The binder covers a patch of an acyl carrier protein from Streptomyces where short helices and loops bring hydrophobic side chains together with acidic and basic ones. It is a 78-residue minibinder and meets this surface with two helices.

Target sequence: MPGPRPRTAAGGRHLPRLRPGTPARLAGPPHTPGSAVDWIVGFIAELLDVSPEQIDPATELGLLGVDSATTLVICAKARDELGVPLRPKEVFDHFTADALAGHLAARLRAGV

Starting binder: SREEIKEDLREFLEFARFFMRYLAERYNELADYLDENAEEMSEEEREEIIEMLRAIIRNLRNDQRDYKIAREILEALQ

The predicted pose of the binder on its target:
Amino acid sequence: MPGPRPRTAAGGRHLPRLRPGTPARLAGPPHTPGSAVDWIVGFIAELLDVSPEQIDPATELGLLGVDSATTLVICAKARDELGVPLRPKEVFDHFTADALAGHLAARLRAGV
Amino acid sequence: SREEIKEDLREFLEFARFFMRYLAERYNELADYLDENAEEMSEEEREEIIEMLRAIIRNLRNDQRDYKIAREILEALQ
């Protein structure tokens, strides 16, 4: 069993309420570190029908409302928009907006 | 192609089973945390955790529904 305390429970936060500081733009291709975080946060916010400011980039996506079907949609978007073939388990292995953005940026540098 | 669709469905079925176990683990962890700390928490903190537990249940229901649908489609393709 991984760690006994979810980060949001330990911090007292439930569903994410992102604060100002996340750009409201839907960024172009995430070929820079900032673009990758913006791309993911914007996309997840759109999928969950919340503002990007409500997405805490350190909270596990499963606690933000991402389920198995939404994980597949993330995979499809990464393939269609970035040319990065992601598998669902690969998304799960990096299951915060921050971690997924870092992984996507690394995949883009390596040439998929 | 038909075979690619079947492979995608099998991968989804495996992932969804795994993901439902993940959600169940998070539910148990939050429930234990609540049980162990409820008297030290503010009402607002308890309500936040209860809402997270409800959200996990909604995610589990969605996964179960989608698993059943995917399984039925895979069976129809075989």

All structures and outcomes here come from computed predictions, and no affinity has been measured. Each candidate is made from the best design so far, called the parent sequence, and is compared with it. Every change is in the binder.

## Candidate 1

Problem: What do F12V and F18E together do to the predicted strength of the complex?

Solution: They weaken it greatly. In the binder's first helix, Phe12 lies against target Ser68 and Leu72, while Val12 reaches only Leu72. Phe18 rests on target Lys89 and Phe92; Glu18 keeps Phe92 and forms a salt bridge with Lys89. The binder shifts, losing contacts elsewhere. The new charge pair apparently cannot make up for the lost rings, though neither change is isolated.

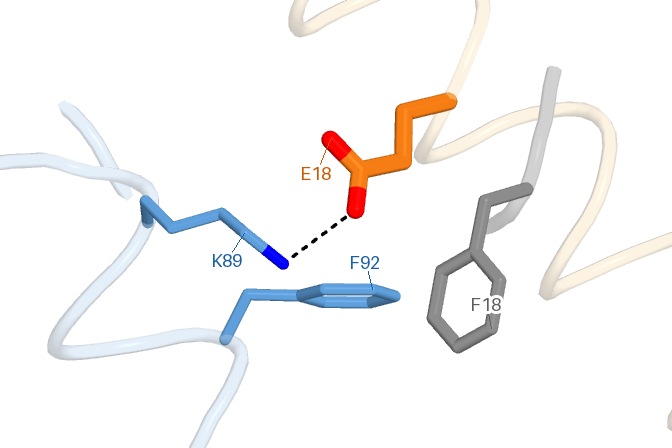
F18E with target Lys89 and Phe92, showing the old side chain in gray, the new one in orange and target residues in blue. In every panel, a dashed line is a polar contact in that particular model; a bond that most other predictions lack is treated as absent in the text.

## Candidate 2

Problem: Is E25R likely to hurt the interaction with the target?

Solution: No, it is predicted to help. Neither Glu25 nor Arg25, in the first helix, holds a lasting contact with the target. Elsewhere, binder Phe19 gains target Ser68, binder Asn59 hydrogen-bonds to the target's Val66 backbone, and binder Asn62 hydrogen-bonds to target Asp67. The charge reversal may act indirectly, but the contacts do not show how. E25R joins the parent sequence.

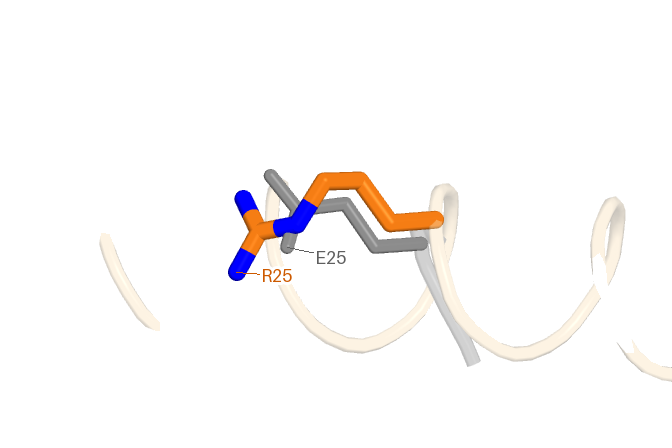
E25R, with the old binder overlaid on the new pose and no target residue near enough to draw.

## Candidate 3

Problem: Do A16L and R26I improve predicted recognition of the target?

Solution: No, it worsens. Binder residue 16, in the first helix, only grazes target Ser68 as either alanine or leucine. Further along, Ile26 lies against target Gly62 and Leu63 but cannot make Arg26's salt bridge with target Glu60. The binder moves, and its Phe12, Phe15 and Ile56 lose contacts. Either change could be responsible.

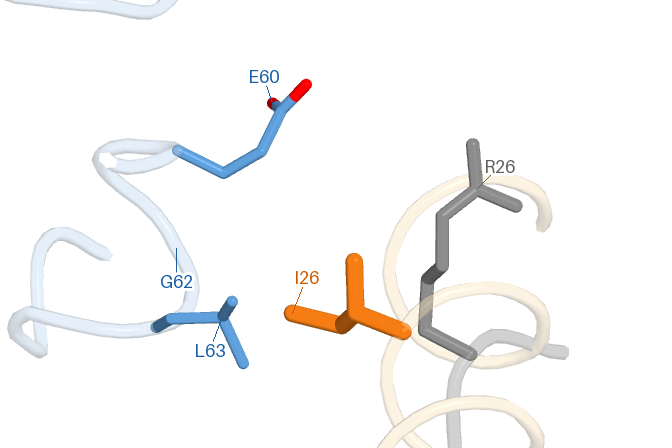
R26I with target Glu60, Gly62 and Leu63.

## Candidate 4

Problem: Would dropping A16E from the panel mean missing a better binder?

Solution: No, predicted binding declines sharply. Glu16 forms a hydrogen bond to target Ser68, which Ala16 only brushes, while binder Asp63 loses its packing against that serine. A larger, charged group may crowd this spot, and the cost of removing water from a carboxylate can exceed what a hydrogen bond repays.

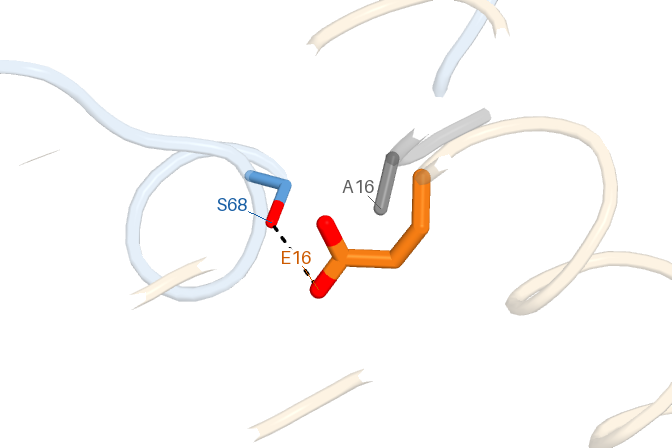
A16E with target Ser68.

## Candidate 5

Problem: Up, down or flat: predicted binding after Y22L?

Solution: Far down. Tyr22, in the binder's first helix, hydrogen-bonds to target Glu60 and sets its ring against target Phe92 and Phe95. Leucine has neither the hydroxyl nor the flat ring, which plausibly explains the loss. The candidate cannot be placed reliably on the target, so its contacts are unknown.

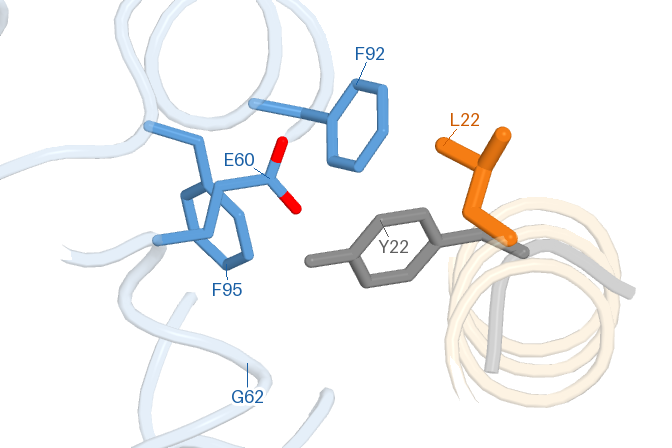
Y22L overlaid on the parent's pose, with target Glu60, Gly62, Phe92 and Phe95.

## Candidate 6

Problem: What do F18S and D63L do to the predicted strength of the complex?

Solution: They weaken it severely, leaving no dependable bound arrangement. Serine is too small to replace Phe18's ring against target Lys89 and Phe92. In the binder's second helix, Asp63 hydrogen-bonds to target Ser68, including its backbone. Leucine would ease the like-charge approach to target Asp67 but cannot make those bonds. The two effects cannot be separated.

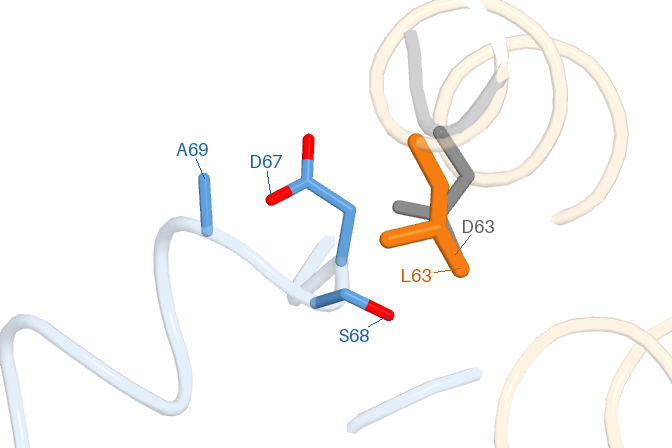
D63L overlaid on the parent's pose, with target Asp67, Ser68 and Ala69.

## Candidate 7

Problem: Is F18L likely to hurt the interaction?

Solution: Yes, the prediction is that it does. Leu18 still meets target Phe92 but no longer reaches Lys89, and binder Phe19 loses target Ser68. Hydrophobic character alone seems insufficient here, as it takes a broad ring to span both the lysine and the phenylalanine.

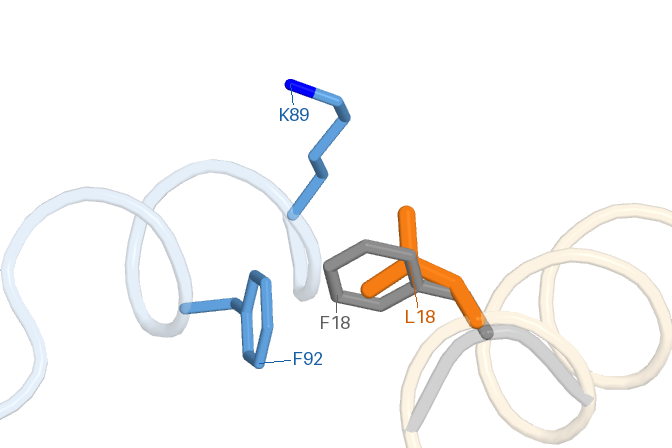
F18L with target Lys89 and Phe92.

## Candidate 8

Problem: Does A16L alone improve predicted recognition?

Solution: No, it becomes much worse. Leu16 has scarcely more to do with target Ser68 than alanine does, yet the binder is displaced. Binder Phe12 loses target Ser68, Phe15 loses target Lys89, and Arg26 loses its salt bridge with target Glu60. Since glutamate also fares badly here, bulk is the likely problem. A16L could therefore account for the decline in candidate 3, where R26I may even soften it.

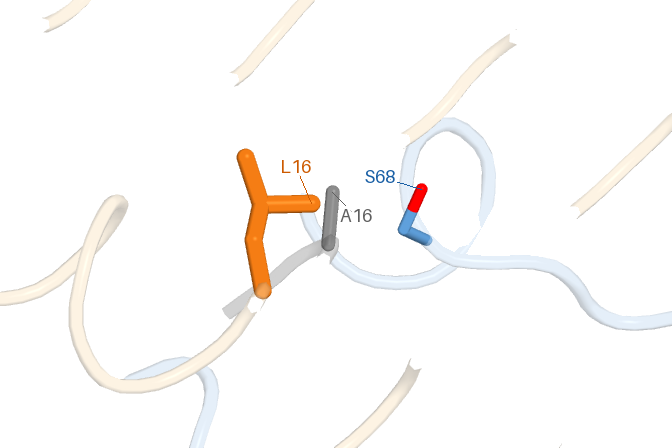
A16L with target Ser68.

## Candidate 9

Problem: Would leaving out Y22R mean missing a better binder?

Solution: No, predicted binding declines. Arginine might be expected to pair with target Glu60, but Arg22 only lies against target Phe92, giving up tyrosine's hydrogen bond and its contact with Phe95. The binder settles differently, and its Asn59 and Asn62 lose their contacts with target Gly65 and Asp67, respectively. A complementary charge seems no substitute for tyrosine's fit.

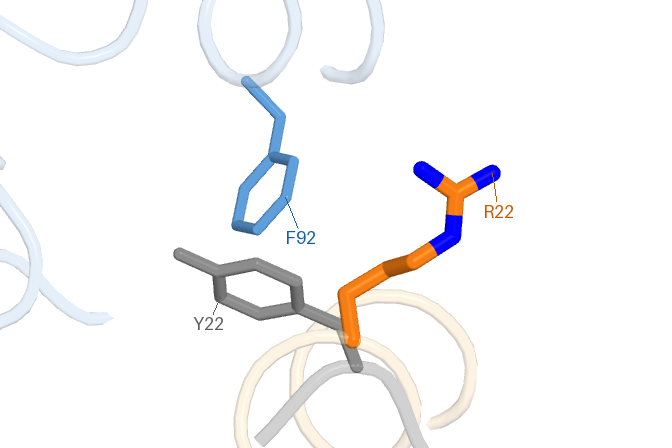
Y22R with target Phe92, the old binder overlaid on the new pose.

## Candidate 10

Problem: Up, down or flat: predicted binding after F12R and M52A?

Solution: Steeply down, with no trustworthy placement of the binder. Arg12 puts a charge where Phe12 covers target Ser68 and Leu72. In the second helix, Ala52 removes most of the methionine side chain that touches target Leu63. Both plausibly cost hydrophobic packing, in unknown shares.

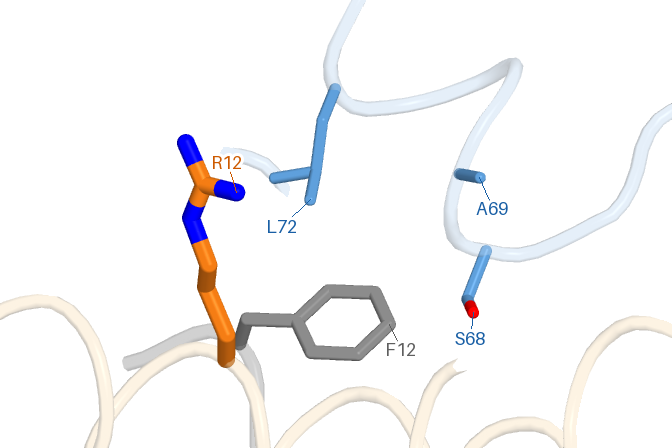
F12R with target Ser68, Ala69 and Leu72.

## Candidate 11

Problem: What do Y22M and E43Q do to the predicted strength of the complex?

Solution: They weaken it greatly. Met22 keeps target Phe92 but loses Glu60 and Phe95. Binder residue 43, in the second helix, makes no regular target contact before or after. The binder repositions, breaking the salt bridge from its Glu11 to target Arg87. Given the other results at position 22, Y22M is the likelier cause, though E43Q is not tested alone.

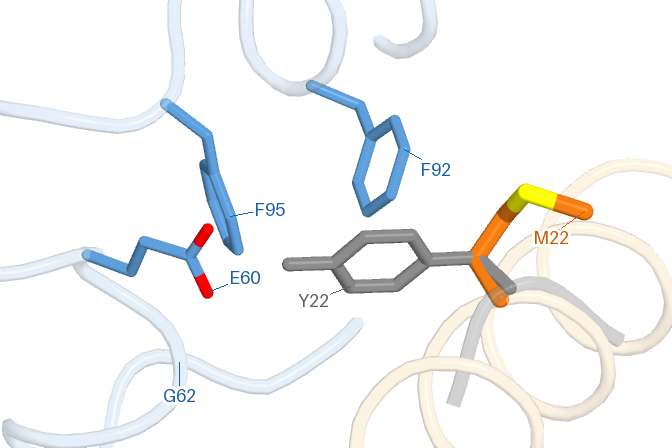
Y22M with target Glu60, Gly62, Phe92 and Phe95.

## Candidate 12

Problem: Should we expect F18V to hurt the interaction?

Solution: Yes, the predicted harm is large. Like leucine, Val18 retains target Phe92 and loses Lys89, and binder Phe19 again parts from target Ser68. This time the binder also moves. Valine's shorter reach and poorer fit to a helix may explain the heavier penalty.

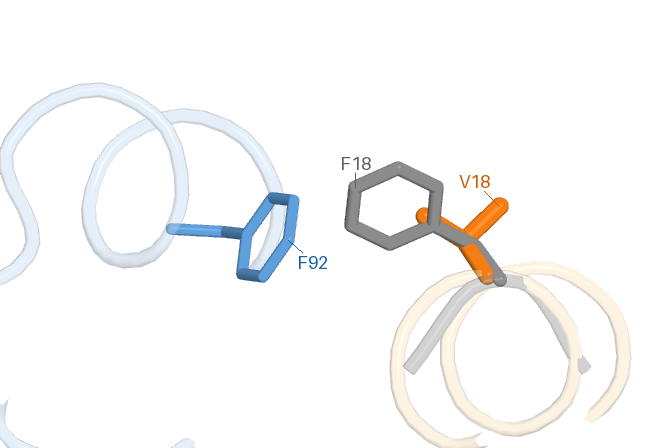
F18V with target Phe92, the old binder overlaid on the new pose.

## Candidate 13

Problem: Do M52Q and N59S improve predicted recognition?

Solution: Yes, it improves. Both sit in the binder's second helix. Gln52 preserves methionine's contact with target Leu63. Ser59 stays against target Asp67 but gives up Asn59's contact with Gly65 and its hydrogen bonds to the backbone of Gly62 and Val66. A smaller residue may sit more easily beside this target loop, but the contacts do not explain the gain, and neither change can be credited alone. Both join E25R in the parent sequence.

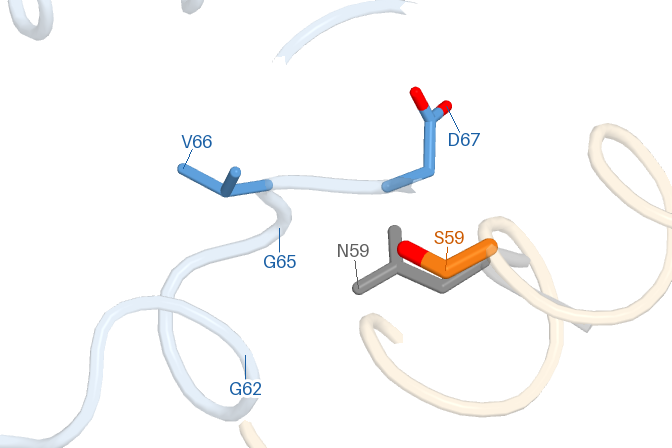
N59S with target Gly62, Gly65, Val66 and Asp67.

## Candidate 14

Problem: Would setting F19M aside mean missing a better binder?

Solution: No, it is predicted to bind about the same. Phe19, in the first helix, touches target Val66, Asp67, Ser68, Phe92 and Phe95. Met19 loses Val66 and Ser68 but keeps the rest, suggesting that a flexible hydrophobic chain can do the essential work. The parent sequence keeps Phe19.

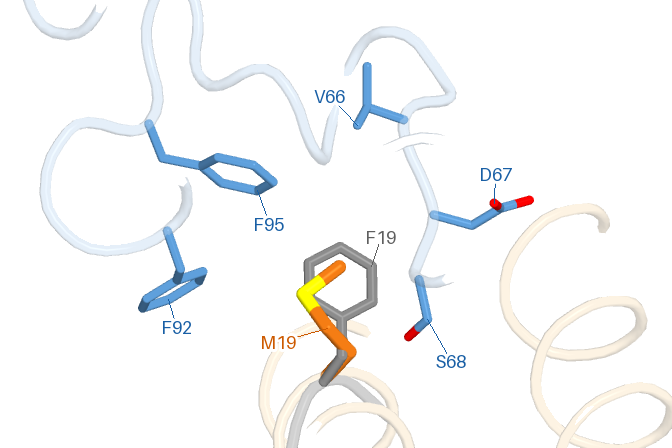
F19M with target Val66, Asp67, Ser68, Phe92 and Phe95.

## Candidate 15

Problem: Up, down or flat: predicted binding after F15M and R26L?

Solution: Sharply down, and the bound arrangement is too uncertain to read. Phe15, in the first helix, nestles among target Ser68, Thr71, Pro88, Lys89 and Phe92, a space methionine may fill poorly. Leu26 cannot form Arg26's salt bridge with target Glu60. Either loss, or both, could matter.

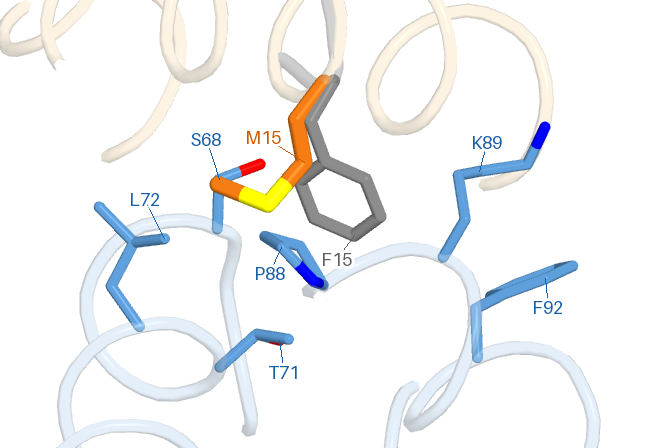
F15M overlaid on the parent's pose, with target Ser68, Thr71, Leu72, Pro88, Lys89 and Phe92.

## Candidate 16

Problem: What do R26Q and S59P do to the predicted strength of the complex?

Solution: They weaken it. Gln26 loses the salt bridge with target Glu60 and finds no stable replacement. Pro59 touches target Asp67 as serine does, but proline can distort a helix. The binder shifts, its Tyr22 loses target Gly62 and Phe95, and its Asp66 approaches the like-charged target Asp67. Neither change is isolated.

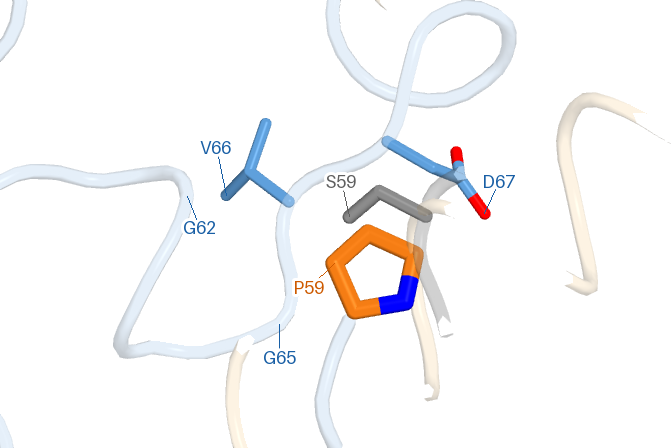
S59P with target Gly62, Gly65, Val66 and Asp67.

## What this target wants

The best design is candidate 13, carrying E25R, M52Q and N59S. It has a confidently modelled interface and is predicted to bind better than the starting design.

Final binder: SREEIKEDLREFLEFARFFMRYLARRYNELADYLDENAEEMSEEEREEIIEQLRAIIRSLRNDQRDYKIAREILEALQ

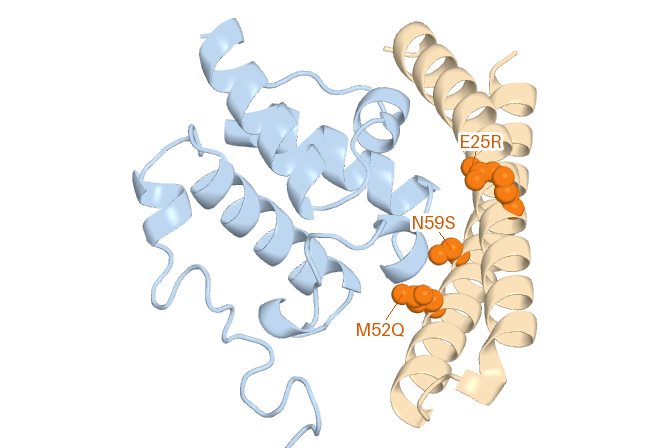
The whole final complex, with the target in pale blue, the binder in pale orange and side chains that differ from the start as orange spheres.

The predictions favor an aromatic face on the binder's first helix, gathered around target Phe92. The clearest preferences are Phe18, spanning target Lys89 and Phe92, and Tyr22, linking target Glu60 with Phe92 and Phe95. Binder Phe12 and Phe15 also look worth keeping, although they are only changed in pairs with other residues. Position 19 accepts phenylalanine or methionine, position 16 favors a small alanine, and position 25 favors arginine over glutamate.

At the edges, the best model has salt bridges from binder Glu11 to target Arg87 and from binder Arg26 to target Glu60, though neither is shown to be essential. Binder Leu30, Gln52 and Ile56 cover target Leu63, while the polar Ser59, Asn62 and Asp63 meet target Asp67 and Ser68. Gln52 and Ser59 are favored as a pair.

The predictions argue against bulk at position 16, against replacing the rings at 18 and 22, and more tentatively against proline at 59. A new hydrogen bond or salt bridge is not enough to recommend a change when it comes at the expense of the surrounding fit.